User: The target is a bacterial small CPxCG-related zinc finger protein: MSDMFEVDREIKNTYLKMSIGKNTCPKCNSIFEVSVFNDDFPNRENELVSCPYCSSLVGYVRTSGTVRSYKIN

The starting antibody Fv, numbered sequentially along each chain, is: VH: QVQLVQSGAEVKKPGASVKVSCKGSGYISTDDNMHWVRQAPGQRLEWIGEIDLGTRGTKYNQKFKGRVTLTVDISASTAYMELSSLRSEDTAVYYCARADPEINDALDFWGQGTLVTVSS VL: DVVMTQSPLSLPVTPGEPASISCRSSQSRLNSGGNSLLNWYLQKPGQSPQLLIQGNSIRASGVPDRFSGSGSGTDFTLKISRVEAEDVGVYYCMQKVRGSSTFGQGTKVEIK

Computed backbone of the complex, before any changes:
């Protein structure tokens, strides 16, 4: 069971591939919304996602747009 | 194992065009981007542009916009960079490099480089 | 667009001693919330560049643990805990900000 904490630390050093819509912050466990806007760019890129509750950079969305994260409440 | 094999060295006169090919073998995904980077003799690396291997969308360094065209032939696993209106300052080694989104778009595999010499 | 400034540009080192290379991004106020990731590359003499560090601090496959990357936002550092003869070459940082990529000027590491 102590190995679970070490795995969690390693996961937190890598950003997670996230979905448009609801996501769970791997650092603070809050649920937040990710949306995409200005989806007119020709290239897809890893748009980085910060948790709106803890401000930590926690993931990315592969998109040809720009991402925003929002508190659900 | 991923390998990127580029076309051979080229000698061109000013005003001509050059087209460099970059053939991938091993695992190359349409989720990846292909980047092009050049290095003039004794100079730093200079980013030219990138092409999304899935959408074929391109982005170019503004310095080269209008003179560079990036394309890909997925069935041949080959990316191309064409540079037109060549000048002597375009003399450089040109590299292709694969960006893998699973490792934060890092350029994890590079071609061997193609020397393009522009001389009058 | 982004300008990446490396320091120092030339770094003569004695084998076995540490080395430290900094990279600074010009996009401090327009960085996507400190969200841009920095990659480090090494170009050994006569070779193509090779990936060393991805995502600020994650070593690429096969890279020895004497190499470490750190930093966020606009300031990034590559450290070599003990330089070996095989570590000579030019080190480049590279940052990607929405649709544009930029290399630093390079830091030439040499054995003195």
């Amino acid at each position: 069971m102590s190995d679970m904490f070490e795995v969690d630390r390693e996961i937190k050093n890598t950003y997670l591939k996230m979905s448009i819509g609801k996501n769970t912050c791997p650092k603070c466990n809050s649920i937040f919304e990710v949306s995409v806007f200005n989806d007119d760019f020709p290239n897809r890129e890893n748009e980085l996602v910060s948790c709106p509750y803890c401000s930590s950079l926690v993931g990315y969305v592969r998109t040809s747009g720009t991402v925003r994260s929002y508190k659900i409440n | 194992q991923v390998q990127l094999v580029q076309s051979g060295a080229e000698v061109k006169k000013p005003g001509a065009s050059v087209k460099v090919s970059c053939k991938g073998s091993g695992y190359i995904s349409t989720d990846d981007n292909m980047h092009w980077v050049r290095q003039a003799p004794g100079q730093r690396l200079e980013w030219i542009g990138e092409i999304d291997l899935g959408t074929r969308g391109t982005k170019y360094n503004q310095k080269f916009k209008g003179r560079v065209t990036l394309t890909v032939d997925i069935s041949a696993s080959t990316a191309y960079m064409e540079l037109s209106s060549l000048r002597s300052e375009d003399t450089a080694v040109y590299y292709c490099a694969r960006a893998d989104p699973e490792i934060n778009d890092a350029l994890d595999f590079w071609g061997q480089g193609t020397l393009v010499t522009v001389s009058s | 667009d982004v300008v990446m400034t490396q320091s120092p540009l030339s770094l003569p080192v004695t084998p076995g001693e540490p080395a430290s290379i900094s990279c600074r991004s010009s996009q401090s106020r327009l960085n996507s919330g400190g969200n841009s990731l920095l990659n480090w590359y090494l170009q050994k003499p006569g070779q193509s560049p090779q990936l060393l560090i991805q995502g600020n601090s994650i070593r690429a496959s096969g890279v020895p643990d004497r190499f470490s990357g750190s930093g966020s936002g606009t300031d990034f550092t590559l450290k070599i805990s003990r330089v070996e003869a095989e570590d000579v070459g030019v080190y480049y940082c590279m940052q990607k900000v929405r649709g544009s990529s930029t290399f630093g000027q390079g830091t030439k590491v040499e054995i003195k």

Expert: All structures and outcomes here are computed predictions, not experimental measurements.

User: Are heavy-chain D52A and G54Q with light-chain R98N predicted to let the binder engage the target more strongly?

Expert: Heavy-chain Asp52 touches target Asn43 and bonds to Arg44 through both backbone and side chain, while heavy-chain Gly54 grazes that arginine. Light-chain Arg98 rests on target Phe41 and salt-bridges Glu45 and Glu47. No, predicted binding is far weaker. No reliable pose emerges; losing the charge pairs is a plausible cause.

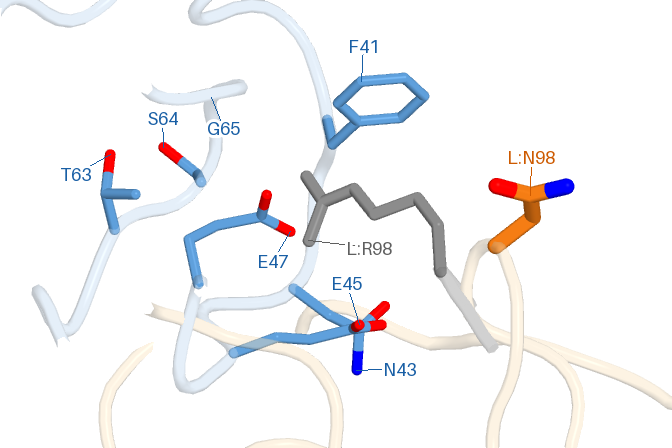
Light-chain R98N is overlaid on the earlier pose near target Phe41, Glu45 and Glu47, with the old side chain gray, the new orange and target residues blue. Each close-up shows one of several predicted models, with close polar atoms joined by dashes; the description keeps to bonds found in a majority of the models.

User: Is the light-chain V97F variant predicted to bind better or worse than the running best?

Expert: Val97 has no consistent target contact. Neither: predicted binding is about the same. The phenylalanine brushes target Glu45, and light-chain Ser32 meets target Val67, apparently adding too little to matter.

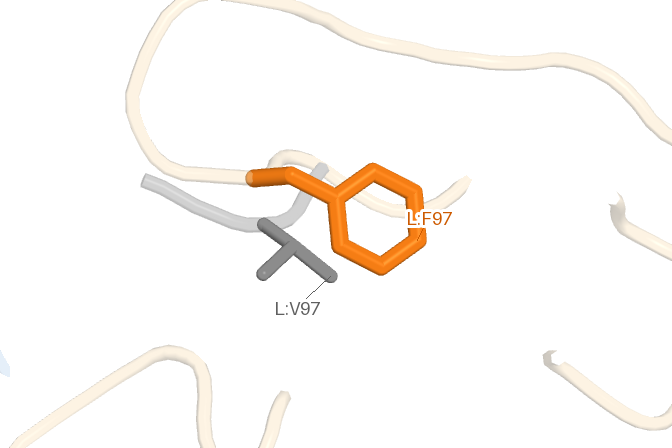
Light-chain V97F is shown with no target residue close enough to draw.

User: Is the computed effect of heavy-chain D31F and G57L with light-chain N56H on affinity positive, negative, or null?

Expert: Heavy-chain Asp31 salt-bridges target Arg44, and its backbone hydrogen-bonds to Arg62. The heavy-chain Gly57 backbone bonds to target Asn43; light-chain Asn56 has no regular partner. The predicted effect is strongly negative. The pose is uncertain, but lost charge or added bulk could be responsible.

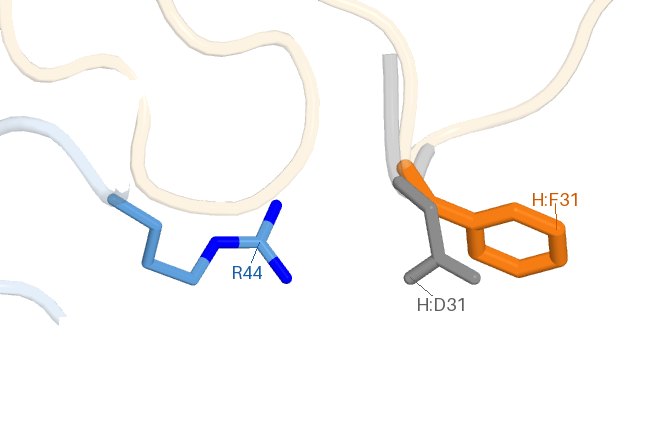
Heavy-chain D31F is overlaid on the earlier pose beside target Arg44.

User: Will heavy-chain D52Q, T58S and D105Y strengthen predicted binding?

Expert: Heavy-chain Asp52 and Asp105 pair with target Arg44 and Arg62, respectively, and heavy-chain Thr58 skims target Pro42 and Asn43. No, modelled binding is much weaker. There is no dependable structure, though removing acidic partners from both arginines is probably costly.

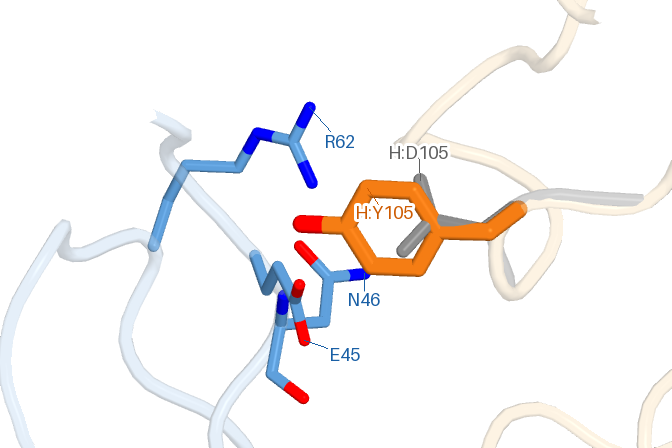
Heavy-chain D105Y is overlaid on the earlier pose near target Glu45, Asn46 and Arg62.

User: Would the variant with heavy-chain G54E alone be expected to bind better or worse?

Expert: Gly54 only grazes target Arg44. Predicted binding is worse than for the running best. An acid near an arginine looks attractive, but without a trustworthy pose, contacts cannot explain the loss.

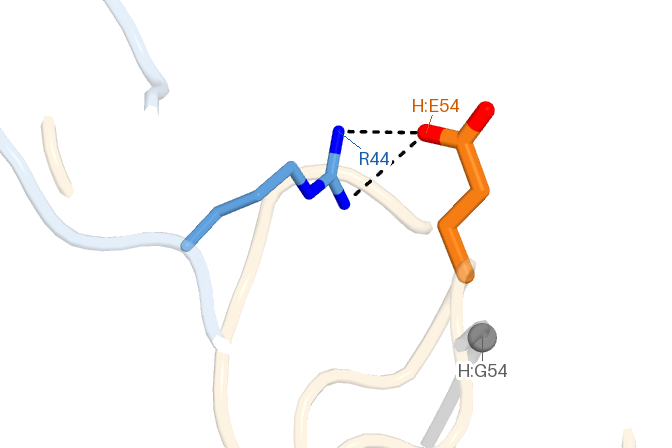
Heavy-chain G54E is shown beside target Arg44.

User: What effect does heavy-chain G57N have on predicted affinity?

Expert: Gly57 hydrogen-bonds to target Asn43 through its backbone. The computed effect is negative. The new contacts are unresolved; perhaps that bond needs a loop shape that glycine adopts more easily.

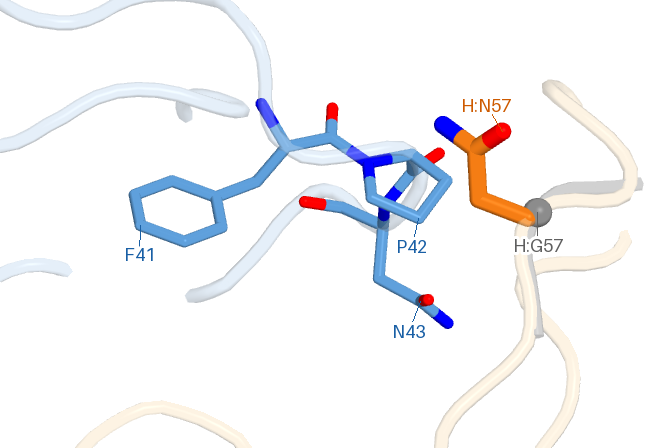
Heavy-chain G57N is overlaid on the earlier pose near target Phe41, Pro42 and Asn43.

User: Is light-chain G33N expected to make the binder hold more tightly?

Expert: Gly33 makes no lasting contact. No, it is predicted to hold about as tightly. The asparagine brushes target Leu48 and heavy-chain Glu50 bonds to target Asn43, but light-chain Asn35 loses its packing on target Leu48. These differences may cancel.

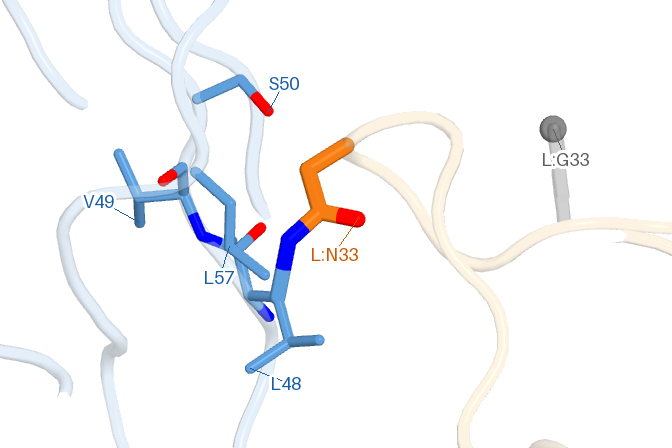
Light-chain G33N is shown near target Leu48, Ser50 and Leu57, with the old binder overlaid on the new pose.

User: Is the variant with light-chain N35E, L37F and G99Y predicted to bind better or worse?

Expert: Asn35 lies against target Leu48 and Leu57 and bonds to Ser50. Light-chain Leu37 touches target Tyr15 and Leu48, and the light-chain Gly99 backbone bonds to target Glu45. Predicted binding is far worse, so the start remains the running best. No clear pose forms; charge beside leucines or crowding by the rings might be to blame.

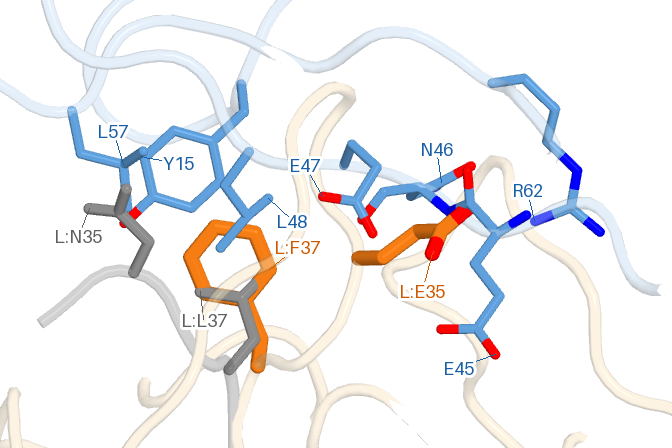
Light-chain L37F and N35E are overlaid on the earlier pose near target Tyr15, Leu48 and Leu57.

User: Is heavy-chain G54E with light-chain G33N and L37Y positive, negative, or null for computed affinity?

Expert: Heavy-chain Gly54 skims target Arg44, light-chain Gly33 lacks a partner, and light-chain Leu37 sits against target Tyr15 and Leu48. The predicted effect is strongly positive, and all three changes enter the running best.

The pose shifts. Heavy-chain Glu54 packs against and salt-bridges target Arg44. Light-chain Asn33 bonds to the target Leu48 backbone and touches Leu57, while light-chain Tyr37 rests on target Leu48. Heavy-chain Asp31 trades target Arg44 for a salt bridge to Lys17 and a hydrogen bond to Tyr60. Heavy-chain Thr30 loses its bond to target Arg44, but heavy-chain Glu50 escapes the like charge of target Glu45.

Alone, G54E is unfavorable and G33N neutral, so their new contacts may depend on the shifted pose. L37Y is not isolated, so the credit belongs to the combination.

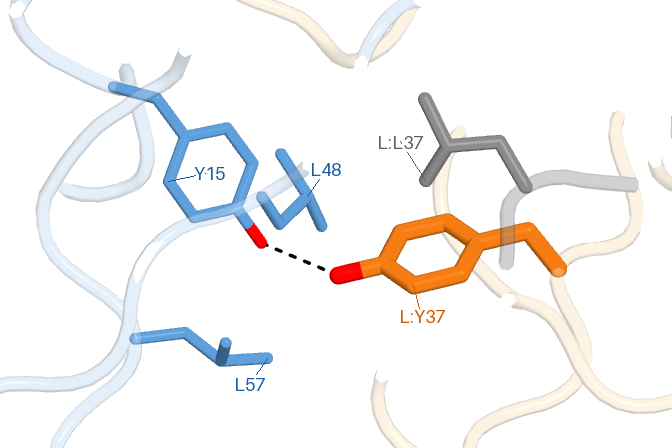
Light-chain L37Y is shown with target Tyr15, Leu48 and Leu57.

User: Is heavy-chain E102Y expected to let this design engage more strongly?

Expert: Glu102 shares a backbone-to-backbone hydrogen bond with target Tyr15. No, far less strongly in the prediction, which gives no credible pose. Tyrosine could make the same bond, so the cause may be its bulk or the missing charge.

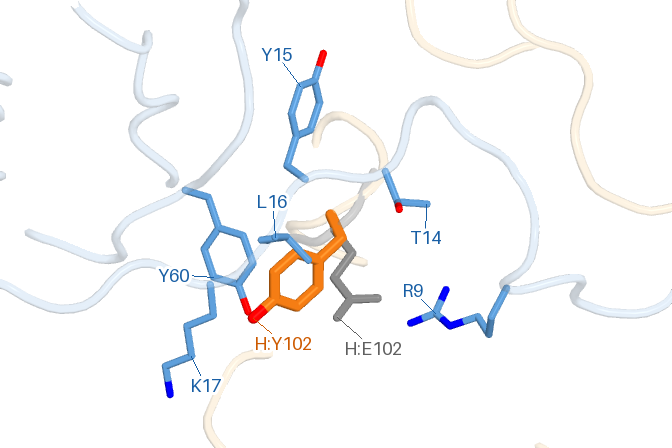
Heavy-chain E102Y is overlaid on the earlier pose near target Arg9, Tyr15 and Lys17.

User: Would the heavy-chain I103V variant be expected to bind better or worse than the running best?

Expert: Ile103 lightly touches target Thr14. Predicted binding is far worse, with no settled pose. So faint a contact does not explain so large a loss.

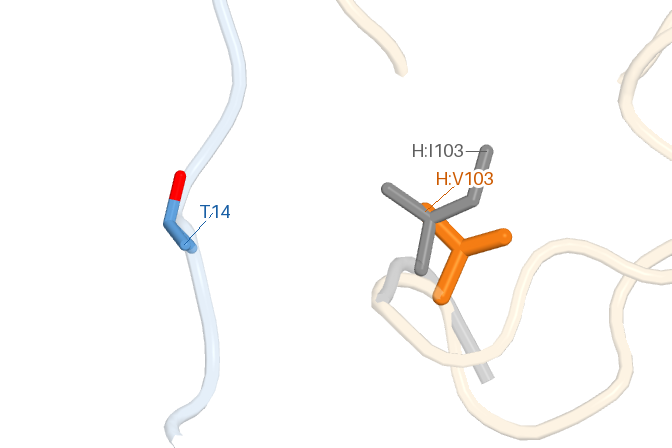
Heavy-chain I103V is shown beside target Thr14.

User: Is the computed effect of light-chain A60Y positive, negative, or null?

Expert: Ala60, in the second light-chain binding loop, has no stable target contact. The predicted effect on affinity is positive, and the change is carried forward. The tyrosine just reaches target Ile11 and may cover a little nonpolar surface, though that is a thin explanation.

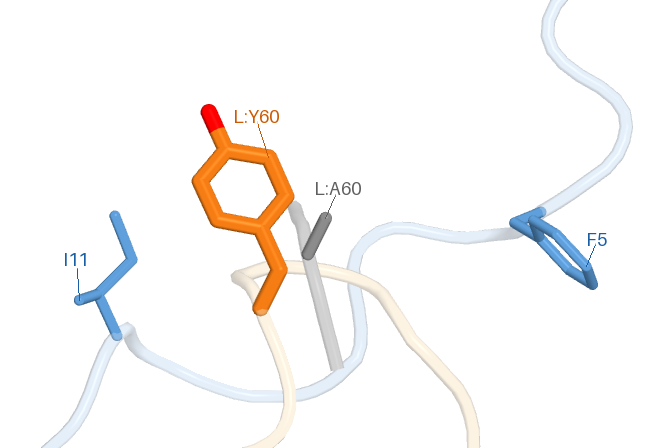
Light-chain A60Y is shown with target Phe5 and Ile11.

User: Will neighboring light-chain S61F strengthen predicted engagement?

Expert: Ser61 grazes target Ile11. No, expected binding is about as strong, so serine stays. The ring does settle against that isoleucine, suggesting that more packing here offers little.

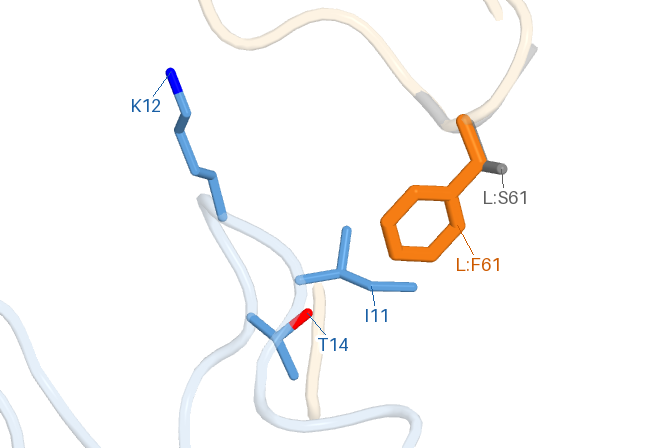
Light-chain S61F is shown near target Ile11, Lys12 and Thr14, with the old binder overlaid on the new pose.

User: Is the variant with heavy-chain D31I and N33Q and light-chain S61G predicted to bind better or worse?

Expert: Heavy-chain Asp31 engages target Lys17, Tyr60 and Arg62. Heavy-chain Asn33 brushes target Arg62, and light-chain Ser61 target Ile11. Computed binding is far worse, and the pose is unresolved. Isoleucine cannot replace aspartate's polar side-chain bonds, a likely cost, though the other changes may contribute.

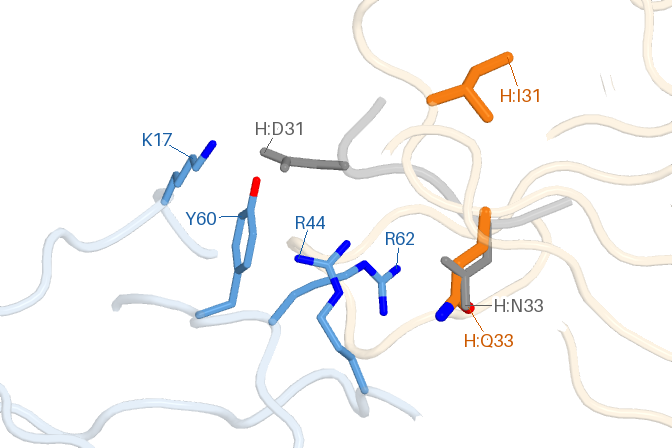
Heavy-chain D31I and N33Q are overlaid on the earlier pose near target Lys17, Arg44, Tyr60 and Arg62.

User: How does heavy-chain N33S with light-chain Y37F and S61G affect modelled affinity?

Expert: Heavy-chain Asn33 and light-chain Ser61 make those same marginal contacts, while light-chain Tyr37 leans on target Leu48. The predicted effect is negative. Heavy-chain Ser33 and light-chain Phe37 keep their predecessors' contacts, but light-chain Gly61 loses touch. Heavy-chain Thr30 regains its bond to target Arg44, and heavy-chain Asp52 pairs with target Arg62. These contacts do not explain the decline; the missing tyrosine hydroxyl or a looser loop might.

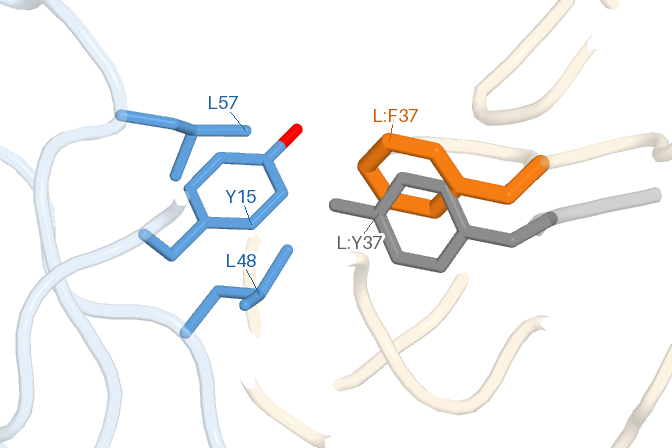
Light-chain Y37F is shown with target Tyr15, Leu48 and Leu57.

User: Is heavy-chain N104T expected to give a stronger hold?

Expert: Asn104 nestles against target Tyr15 and Leu48 and hydrogen-bonds to Asn46. No, the predicted hold is far weaker. No reliable pose results; the shorter, branched threonine probably cannot reproduce the amide's reach and fit.

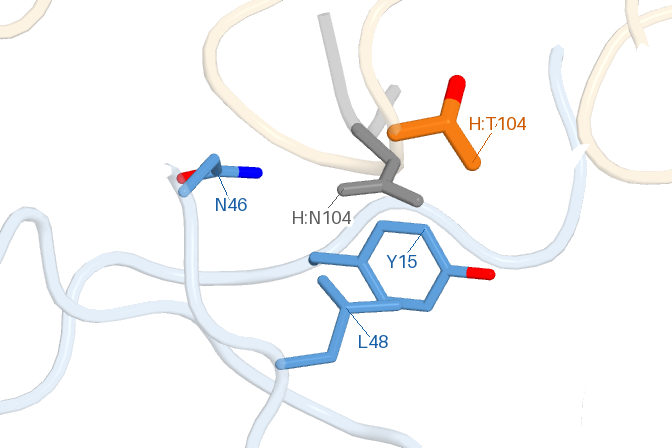
Heavy-chain N104T is overlaid on the earlier pose near target Tyr15, Asn46 and Leu48.

User: Is the heavy-chain K59A variant predicted to bind better or worse?

Expert: Lys59 touches target Asn43, bonds to the Arg44 backbone and salt-bridges Glu45. Modelled binding is far worse. The new arrangement is uncertain, but alanine lacks both the length and the charge that these contacts appear to need.

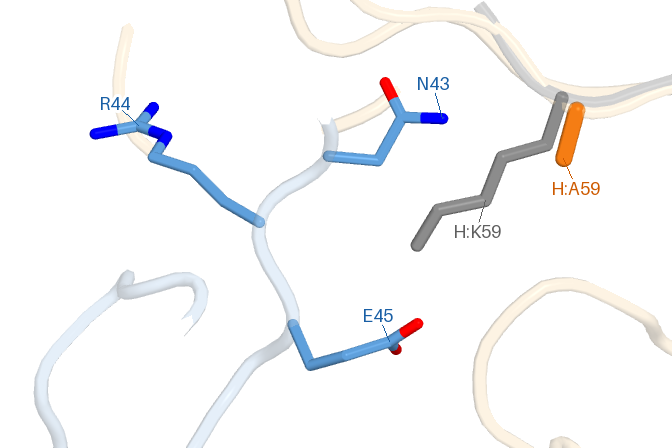
Heavy-chain K59A is overlaid on the earlier pose near target Asn43, Arg44 and Glu45.

User: Is the computed effect of heavy-chain T55V with light-chain S32T and Y60R positive, negative, or null?

Expert: Heavy-chain Thr55 rests on target Arg44, light-chain Ser32 hydrogen-bonds to target Glu47, and light-chain Tyr60 skims target Ile11. The predicted effect on affinity is strongly negative, with no dependable pose. A lost hydroxyl, a crowded hydrogen bond or charge beside isoleucine could each contribute.

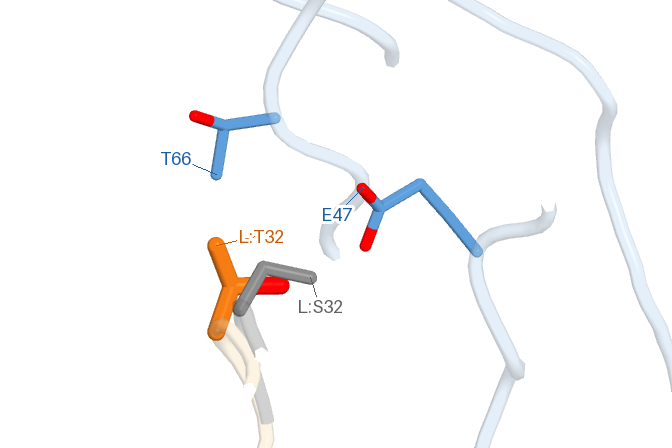
Light-chain S32T is overlaid on the earlier pose near target Glu47 and Thr66.

User: Which design is best overall?

Expert: The one carrying heavy-chain G54E and light-chain G33N, L37Y and A60Y. It is predicted to bind far better than the start, with moderate confidence in its modelled interface.

Its sequence is: VH: QVQLVQSGAEVKKPGASVKVSCKGSGYISTDDNMHWVRQAPGQRLEWIGEIDLETRGTKYNQKFKGRVTLTVDISASTAYMELSSLRSEDTAVYYCARADPEINDALDFWGQGTLVTVSS VL: DVVMTQSPLSLPVTPGEPASISCRSSQSRLNSNGNSYLNWYLQKPGQSPQLLIQGNSIRYSGVPDRFSGSGSGTDFTLKISRVEAEDVGVYYCMQKVRGSSTFGQGTKVEIK

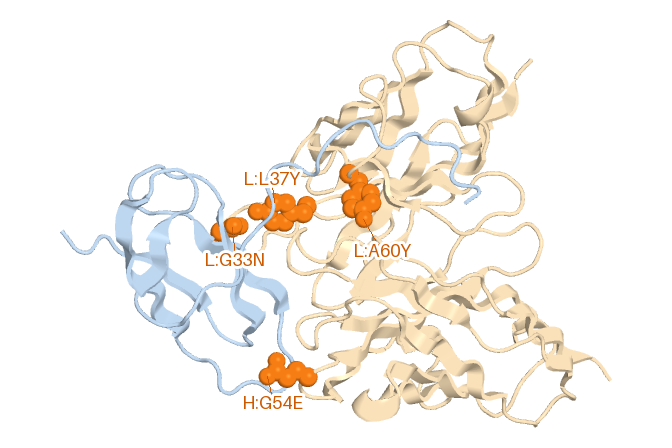
The final complex shows the target in pale blue and the binder in pale orange, with side chains that differ from the start as orange spheres.

User: What does this target want from a binder?

Expert: The predictions favor matching charges around target residues 43 to 48 and Arg62. Heavy-chain Asp52 and Glu54 pair with target Arg44, heavy-chain Asp105 with target Arg62, and heavy-chain Asp31 with target Lys17. Target Glu45 takes long, positive partners, heavy-chain Lys59 and light-chain Lys96, while target Glu47 accepts a hydrogen bond from the small light-chain Ser32.

They also favor a close fit around target Tyr15, Asn46 and Leu48, supplied by the amide of heavy-chain Asn104 and the backbone of heavy-chain Pro101 and Glu102. Light-chain Tyr37 adds a ring against target Leu48 and is favored as a set with light-chain Asn33 and heavy-chain Glu54. Near target Ile11, tyrosine at light-chain position 60 helps, whereas another ring at 61 adds nothing evident.

The predictions argue against stripping the paired charges, replacing heavy-chain Gly57 with larger residues, or adding heavy-chain Glu54 by itself. They also favor leaving heavy-chain positions 102 to 104 intact, since even trimming isoleucine to valine there sharply weakens predicted binding.